Biochemist: The target is a type II toxin-antitoxin system HicA family toxin from Cyanophyceae.

Target sequence: MAIELNSNQQKIYDAIWDEPITRKLKFSKVDGLLSSICENRISRKGSPNVAFAHHGESWGMHRPHPDKGLKTPYIQQIRLFLIDSGLKEEIEADD

Starting nanobody, numbered sequentially along the chain: DVQLQASGGGSVQAGGSLRLSCVASQNLDDDWWMGWYRQVPGSQRERVALIWADLTDYAGSVEGRFTISRDNAKNSIYLQMNNLKPEDSAVYYCRARNLSTYWGQGTQVTVSS

Folding the sequences together gives this model.
Amino acid sequence: MAIELNSNQQKIYDAIWDEPITRKLKFSKVDGLLSSICENRISRKGSPNVAFAHHGESWGMHRPHPDKGLKTPYIQQIRLFLIDSGLKEEIEADD
Amino acid sequence: DVQLQASGGGSVQAGGSLRLSCVASQNLDDDWWMGWYRQVPGSQRERVALIWADLTDYAGSVEGRFTISRDNAKNSIYLQMNNLKPEDSAVYYCRARNLSTYWGQGTQVTVSS
């Protein structure tokens, strides 16, 4: 099973994997990418928390205000989510 | 290192209720993803319910019947299982996750018709 990313999504996806880990990738960009490829986006009215679910795995964080570059631990968490959910394999399967 | 102890399994007639408990060996704050998975022989573990901060996520097959909750004062999560069906029979596992994943040993739930 493969997921095709458009050009903008591919840029965001690639930035998640930058080495050294980027400090310029904003939550809003990751939110947009994960919203389009994950099975579910989970939120509640009045809550700053947002989560994503895919293939029995989940990841979430407190939505930053204002929208800022994600701190390194969050990018590490996103990477683990992409691996454990199978999204990384689905995105990269066209090899 | 986090240790998880699951309990509360047992045998029950269809339509009955059970409550599972999972106690962590240390205080896990709301930044940890915690939850319940289940497995029948020959199948992969499947998500049942997850809890993180003020958000919950349920498998469609259990939504409306099962409720996950957390009591941080007791380092515990719970799964209230109502209106149980034979297809809910499985070994139920507690899981805690941040950058690492920790599993409890399973507790058997058996629902007879």

Structural biologist: Every structure and binding effect here is computed rather than measured.

Biochemist: What does the first substitution, A53->H in the binder's CDR2, do?

Structural biologist: The design outperforms the starting one in silico. Alanine only grazes the target's N49, whereas histidine rests against it, so the larger side chain probably fills unused space. Binder L99 loses contact with target Q77, but the balance is favorable and H53 is carried forward.

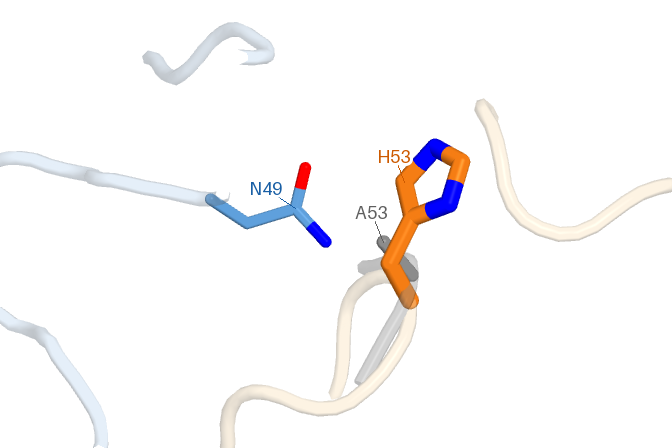
A53->H beside target N49, with the old side chain gray, the new one orange and target residues blue. In every panel, a dashed line is a polar contact in that particular model; the text follows the consensus of the predictions, so the two can differ.

Biochemist: Next come D29->S and W33->F in CDR1, with W52->R in CDR2.

Structural biologist: That combination is predicted to bind more weakly than the best design so far, and is dropped. Position 29 has no lasting target contact either way, and phenylalanine keeps tryptophan's contacts with target A51, S58 and W59. The visible loss is at 52, where tryptophan lies against target N49, G60 and M61 and arginine only skims them. Losing that broad ring is a plausible cause, though this round doesn't isolate it.

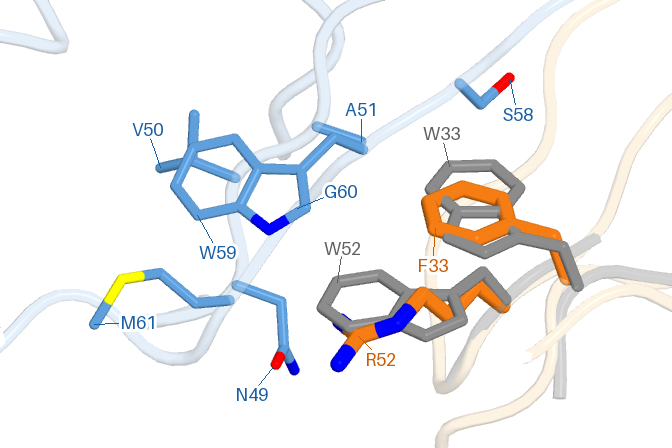
W33->F and W52->R with target N49, A51, S58, W59, G60 and M61.

Biochemist: What about R95->F in CDR3?

Structural biologist: The modelled interface deteriorates sharply. Arginine forms a salt bridge with the target's E57, while phenylalanine finds no stable partner. An uncharged ring cannot pair with a carboxylate, which likely explains the cost. R95 stays.

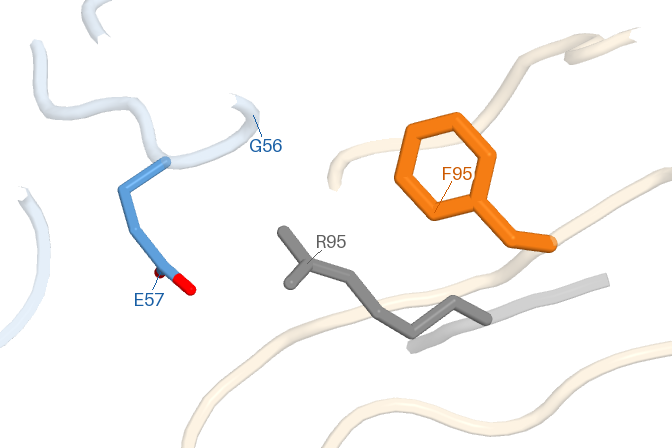
R95->F near target G56 and E57.

Biochemist: And W52->Y and D57->S in CDR2, together with R97->G in CDR3?

Structural biologist: This variant is much less likely to bind, by the model, and is set aside. Beforehand, W52 covers target N49, G60 and M61, binder D57 touches target I42, and R97 forms salt bridges with target E57 and D84. Afterwards the nanobody cannot be placed reliably, so I can't describe new contacts or single out a substitution.

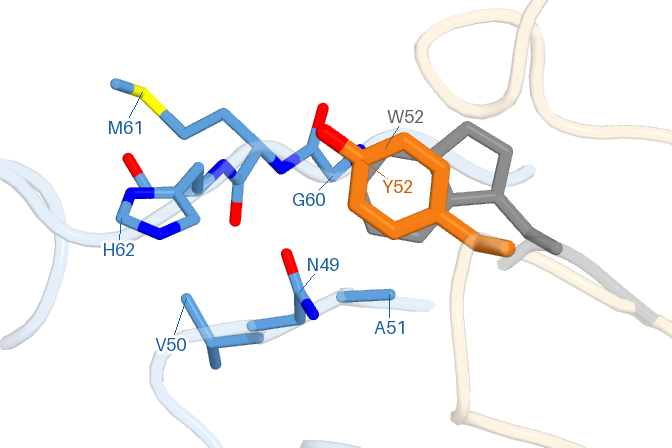
W52->Y with target N49, V50, A51, G60, M61 and H62.

Biochemist: The next round changes each CDR, with W33->T, D54->Y and R97->A.

Structural biologist: It underperforms badly in silico and isn't kept. The substitutions remove the ring against target A51, S58 and W59, the aspartate that hydrogen-bonds to target S47 and N49, and the charge facing target E57 and D84. Their combined loss may be too much, but the predicted placement is too uncertain to say what the replacements do.

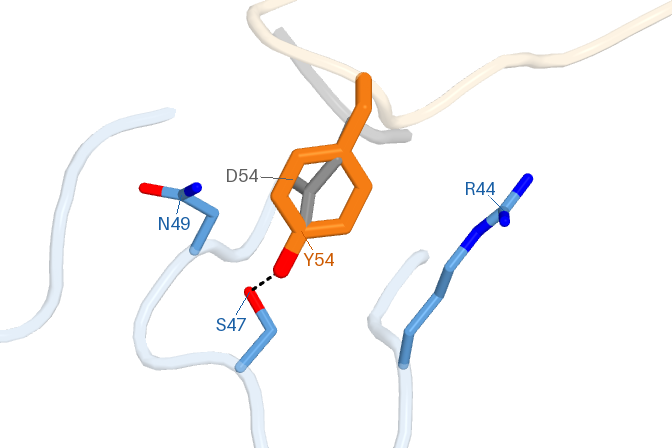
D54->Y with target R44, S47 and N49.

Biochemist: How do L50->E, H53->Q and L55->Y, all in CDR2, fare?

Structural biologist: They are predicted to destabilize the complex greatly, so none is retained. E50 gains a hydrogen bond to target S58, which leucine only brushes, and Q53 still meets target N49. However, L55 nestles among target I42, S43, N49, V50 and A51, and tyrosine keeps only I42. Binder Y37 also loses its hydrogen bond to the target's G56 backbone, and binder D57 leaves I42, although W33 and R97 gain contacts. Tyrosine may fit the leucine's niche poorly, but the blame could be shared.

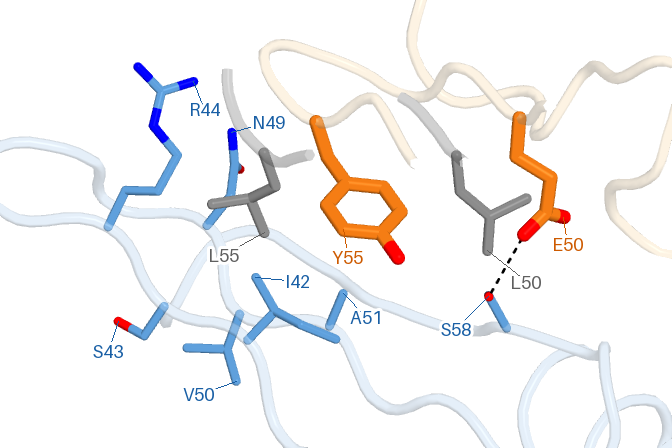
L55->Y and L50->E with target I42, S43, R44, N49, V50, A51 and S58.

Biochemist: What happens with W52->L alone?

Structural biologist: Predicted binding is weaker. Leucine holds on to target G60 but gives up N49 and M61. New contacts from binder L55 to target R44, and from binder L99 to target Q76 and Q77, don't compensate. The patch seems to need the breadth of tryptophan as well as its hydrophobicity, so W52 remains.

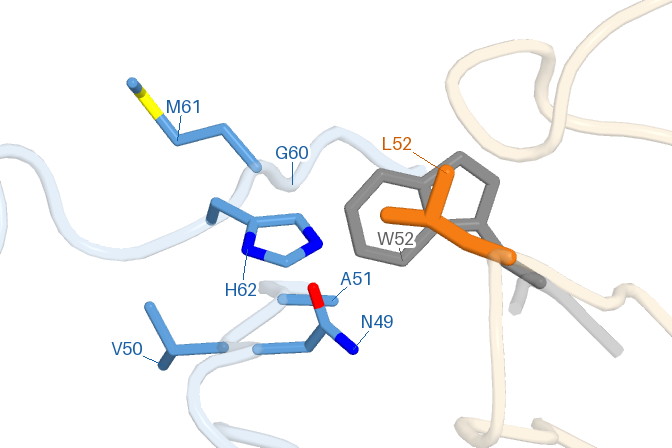
W52->L with target N49, V50, A51, G60, M61 and H62.

Biochemist: And W33->F by itself?

Structural biologist: The modelled interface improves, and F33 joins the best design so far. The smaller ring meets the same target residues, A51, S58 and W59, but its surroundings shift. Binder R47, in the framework, gains a hydrogen bond to target S58, W52 reaches target A51, and L55 trades A51 for R44. Phenylalanine perhaps lets its neighbors settle better. This also strengthens the suspicion that W52->R was the liability in the second round.

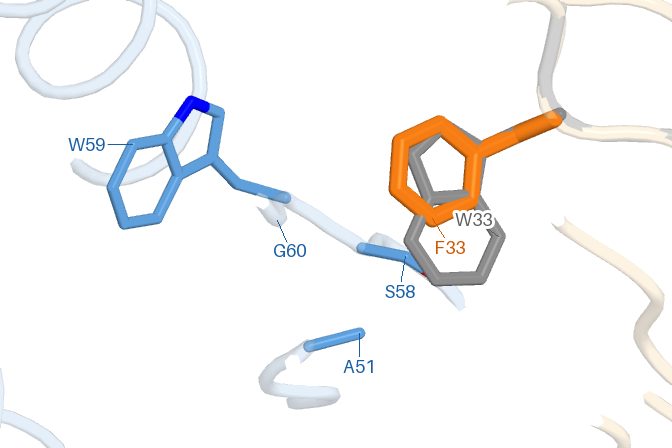
W33->F with target A51, S58, W59 and G60.

Biochemist: Now take W52->Q, H53->N and R97->K together.

Structural biologist: The model makes this design far less likely to bind, and it is discarded. N53 still touches target N49, and K97 preserves the salt bridges to target E57 and D84 while reaching L80. Q52 contacts target G60 and hydrogen-bonds to its backbone, but abandons N49, A51 and M61. Despite some added packing elsewhere, the hydrogen bonds from binder R47 to target S58 and binder D57 to target N40 disappear. Given the leucine result, I suspect the missing tryptophan contributes.

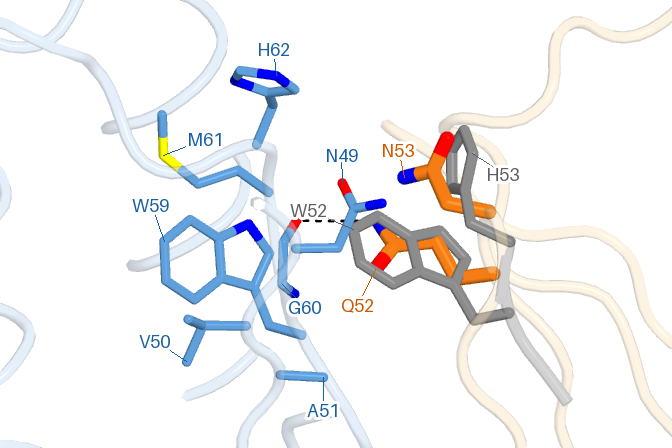
W52->Q and H53->N with target N49, A51, W59, G60 and M61.

Biochemist: What does M34->Q in CDR1 do?

Structural biologist: Predicted binding is essentially unchanged. Neither side chain engages the target consistently, which fits a neutral result. The best design so far keeps M34.

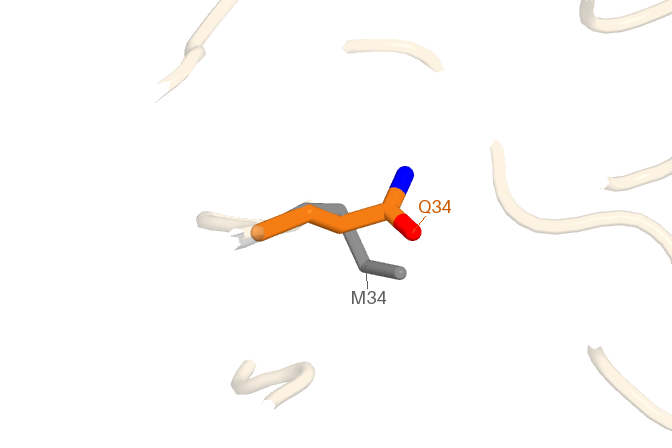
M34->Q, with no target residue near enough to be drawn.

Biochemist: And R97->Q on its own?

Structural biologist: It performs about equally in silico and isn't adopted. The salt bridges to target E57 and D84 go, but glutamine hydrogen-bonds to the target's S58 backbone, and binder R95 adds a hydrogen bond to the G56 backbone. These may offset the loss, so a charge at 97 appears dispensable when other polar contacts replace it.

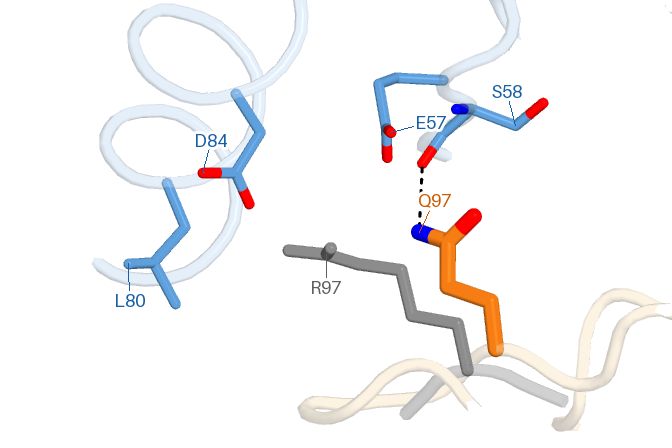
R97->Q with target E57, S58, L80 and D84.

Biochemist: What comes of combining D29->S, M34->Q and R97->K?

Structural biologist: Together they are predicted to stabilize the complex, and all are carried forward. Positions 29 and 34 still make no regular target contact, and lysine pairs with target E57 and D84 just as arginine does. The contacts don't explain the gain, and no single substitution can be credited.

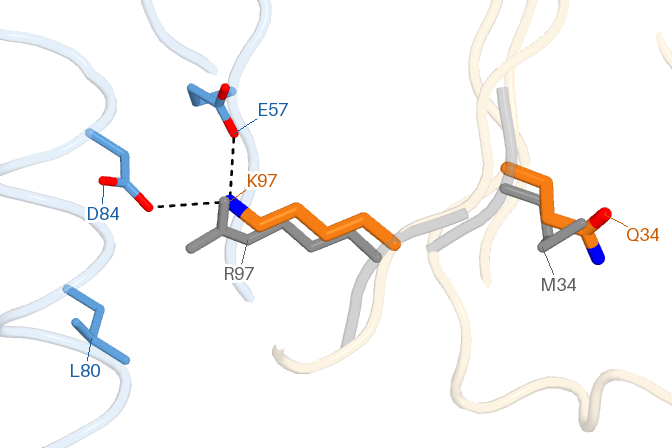
R97->K and M34->Q with target E57, L80 and D84.

Biochemist: Next are F33->Y and D57->E in the binder.

Structural biologist: The pair is predicted to bind more tightly and becomes the best design so far. Tyrosine keeps target S58 and W59, lets go of A51 and adds a hydrogen bond to the G60 backbone. Binder E57 retains aspartate's hydrogen bond to target N40 and its contact with I42, and now also leans against N40. Binder R47 picks up target G56. The added hydroxyl and the longer acidic side chain could each help, but they aren't separated here.

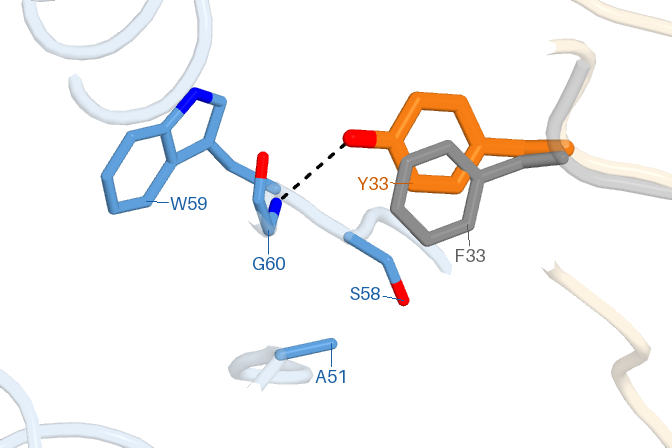
F33->Y with target A51, S58, W59 and G60.

Biochemist: What about Y33->F, accompanied by S100->G in CDR3?

Structural biologist: The design underperforms by a wide margin in silico, so Y33 and S100 stay. Phenylalanine regains target A51 but loses the hydrogen bond to G60, and binder R47 slips off target G56. Position 100 has no persistent target contact either way, though glycine could loosen the loop. The result is consistent with a useful tyrosine hydroxyl without isolating it.

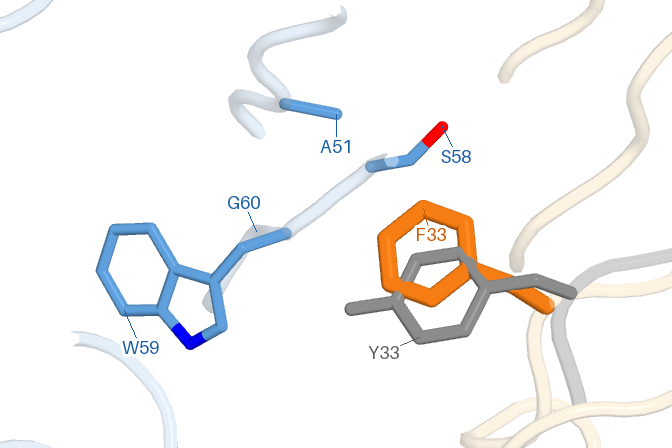
Y33->F with target A51, S58, W59 and G60.

Biochemist: How does D54->N in CDR2 turn out?

Structural biologist: Binding is predicted to be much weaker, and D54 is retained. Asparagine still hydrogen-bonds to target S47 and N49, but the backbone hydrogen bond with target R44 is lost. Binder E57 also stops resting against target N40, while L55 regains target A51. The two side chains are nearly the same size, so the negative charge probably matters beside R44, with which D54 forms a salt bridge in the starting model.

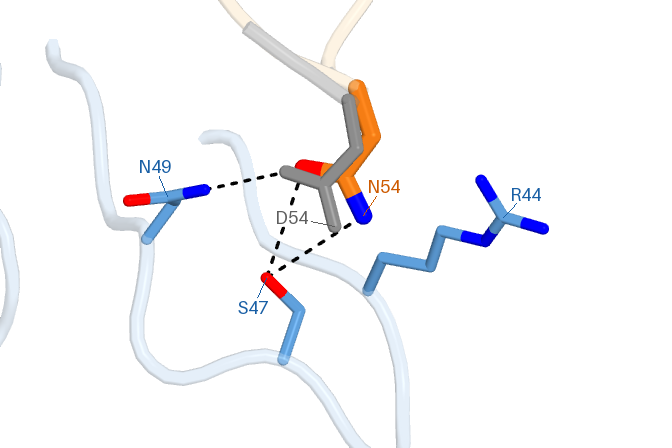
D54->N with target R44, S47 and N49.

Biochemist: And L50->V, also in CDR2?

Structural biologist: The modelled interface deteriorates, so leucine stays. It lightly touches target I42 and S58, whereas valine only grazes S58. Binder L55 gains target A51, but R47 loses its hydrogen bond to target S58. The shorter, branched valine may support the neighboring contacts less well.

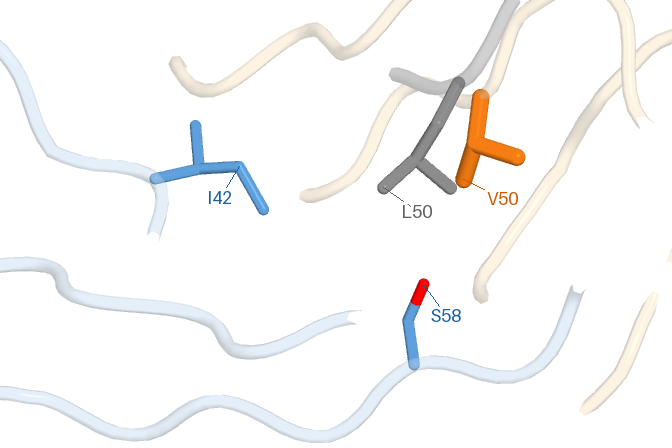
L50->V with target I42 and S58.

Biochemist: Which design is best overall?

Structural biologist: The one from the round with F33->Y and D57->E. Relative to the start it carries D29->S, W33->Y, M34->Q, A53->H, D57->E and R97->K. It is predicted to bind far more tightly, with a confidently modelled interface.

Final sequence: DVQLQASGGGSVQAGGSLRLSCVASQNLSDDWYQGWYRQVPGSQRERVALIWHDLTEYAGSVEGRFTISRDNAKNSIYLQMNNLKPEDSAVYYCRAKNLSTYWGQGTQVTVSS

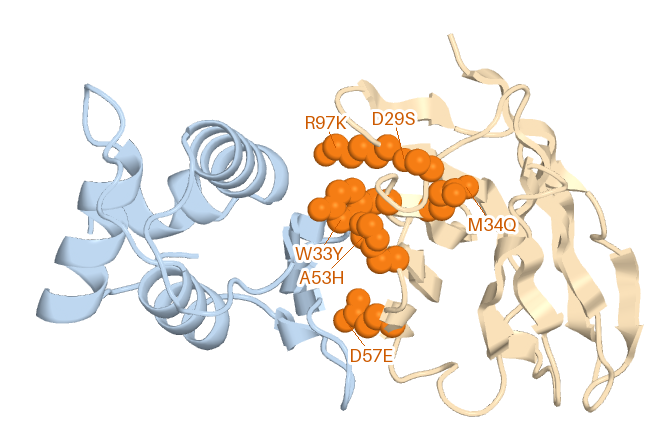
The whole final complex, with the target pale blue, the binder pale orange and side chains that differ from the start as orange spheres.

Biochemist: So what does this target want from a binder?

Structural biologist: The predictions favor aromatic cover for the target's strands. Tryptophan at binder position 52 spans target N49, A51, G60 and M61. A smaller ring at 33 lies against target S58 and W59, with the best design using a tyrosine that also bonds to the G60 backbone. Leucine at 55 fits against target I42, S43, N49 and V50, while leucine is preferred to valine at 50 and histidine to alanine at 53.

Around these, they favor matched polar groups: aspartate at 54 for the target's R44, S47 and N49, and arginine at 95 for the target's E57. The best design also has glutamate at 57 against target N40 and I42, lysine at the more tolerant position 97 between target E57 and D84, and framework Y37 and R47 holding target G56 and S58.

They argue against replacing W52, removing the charge at 54 or putting phenylalanine at 95. Less certainly, since the evidence comes from combined substitutions, they discourage a bulky ring at 55, glycine at 100 and stripping several contacting side chains at once.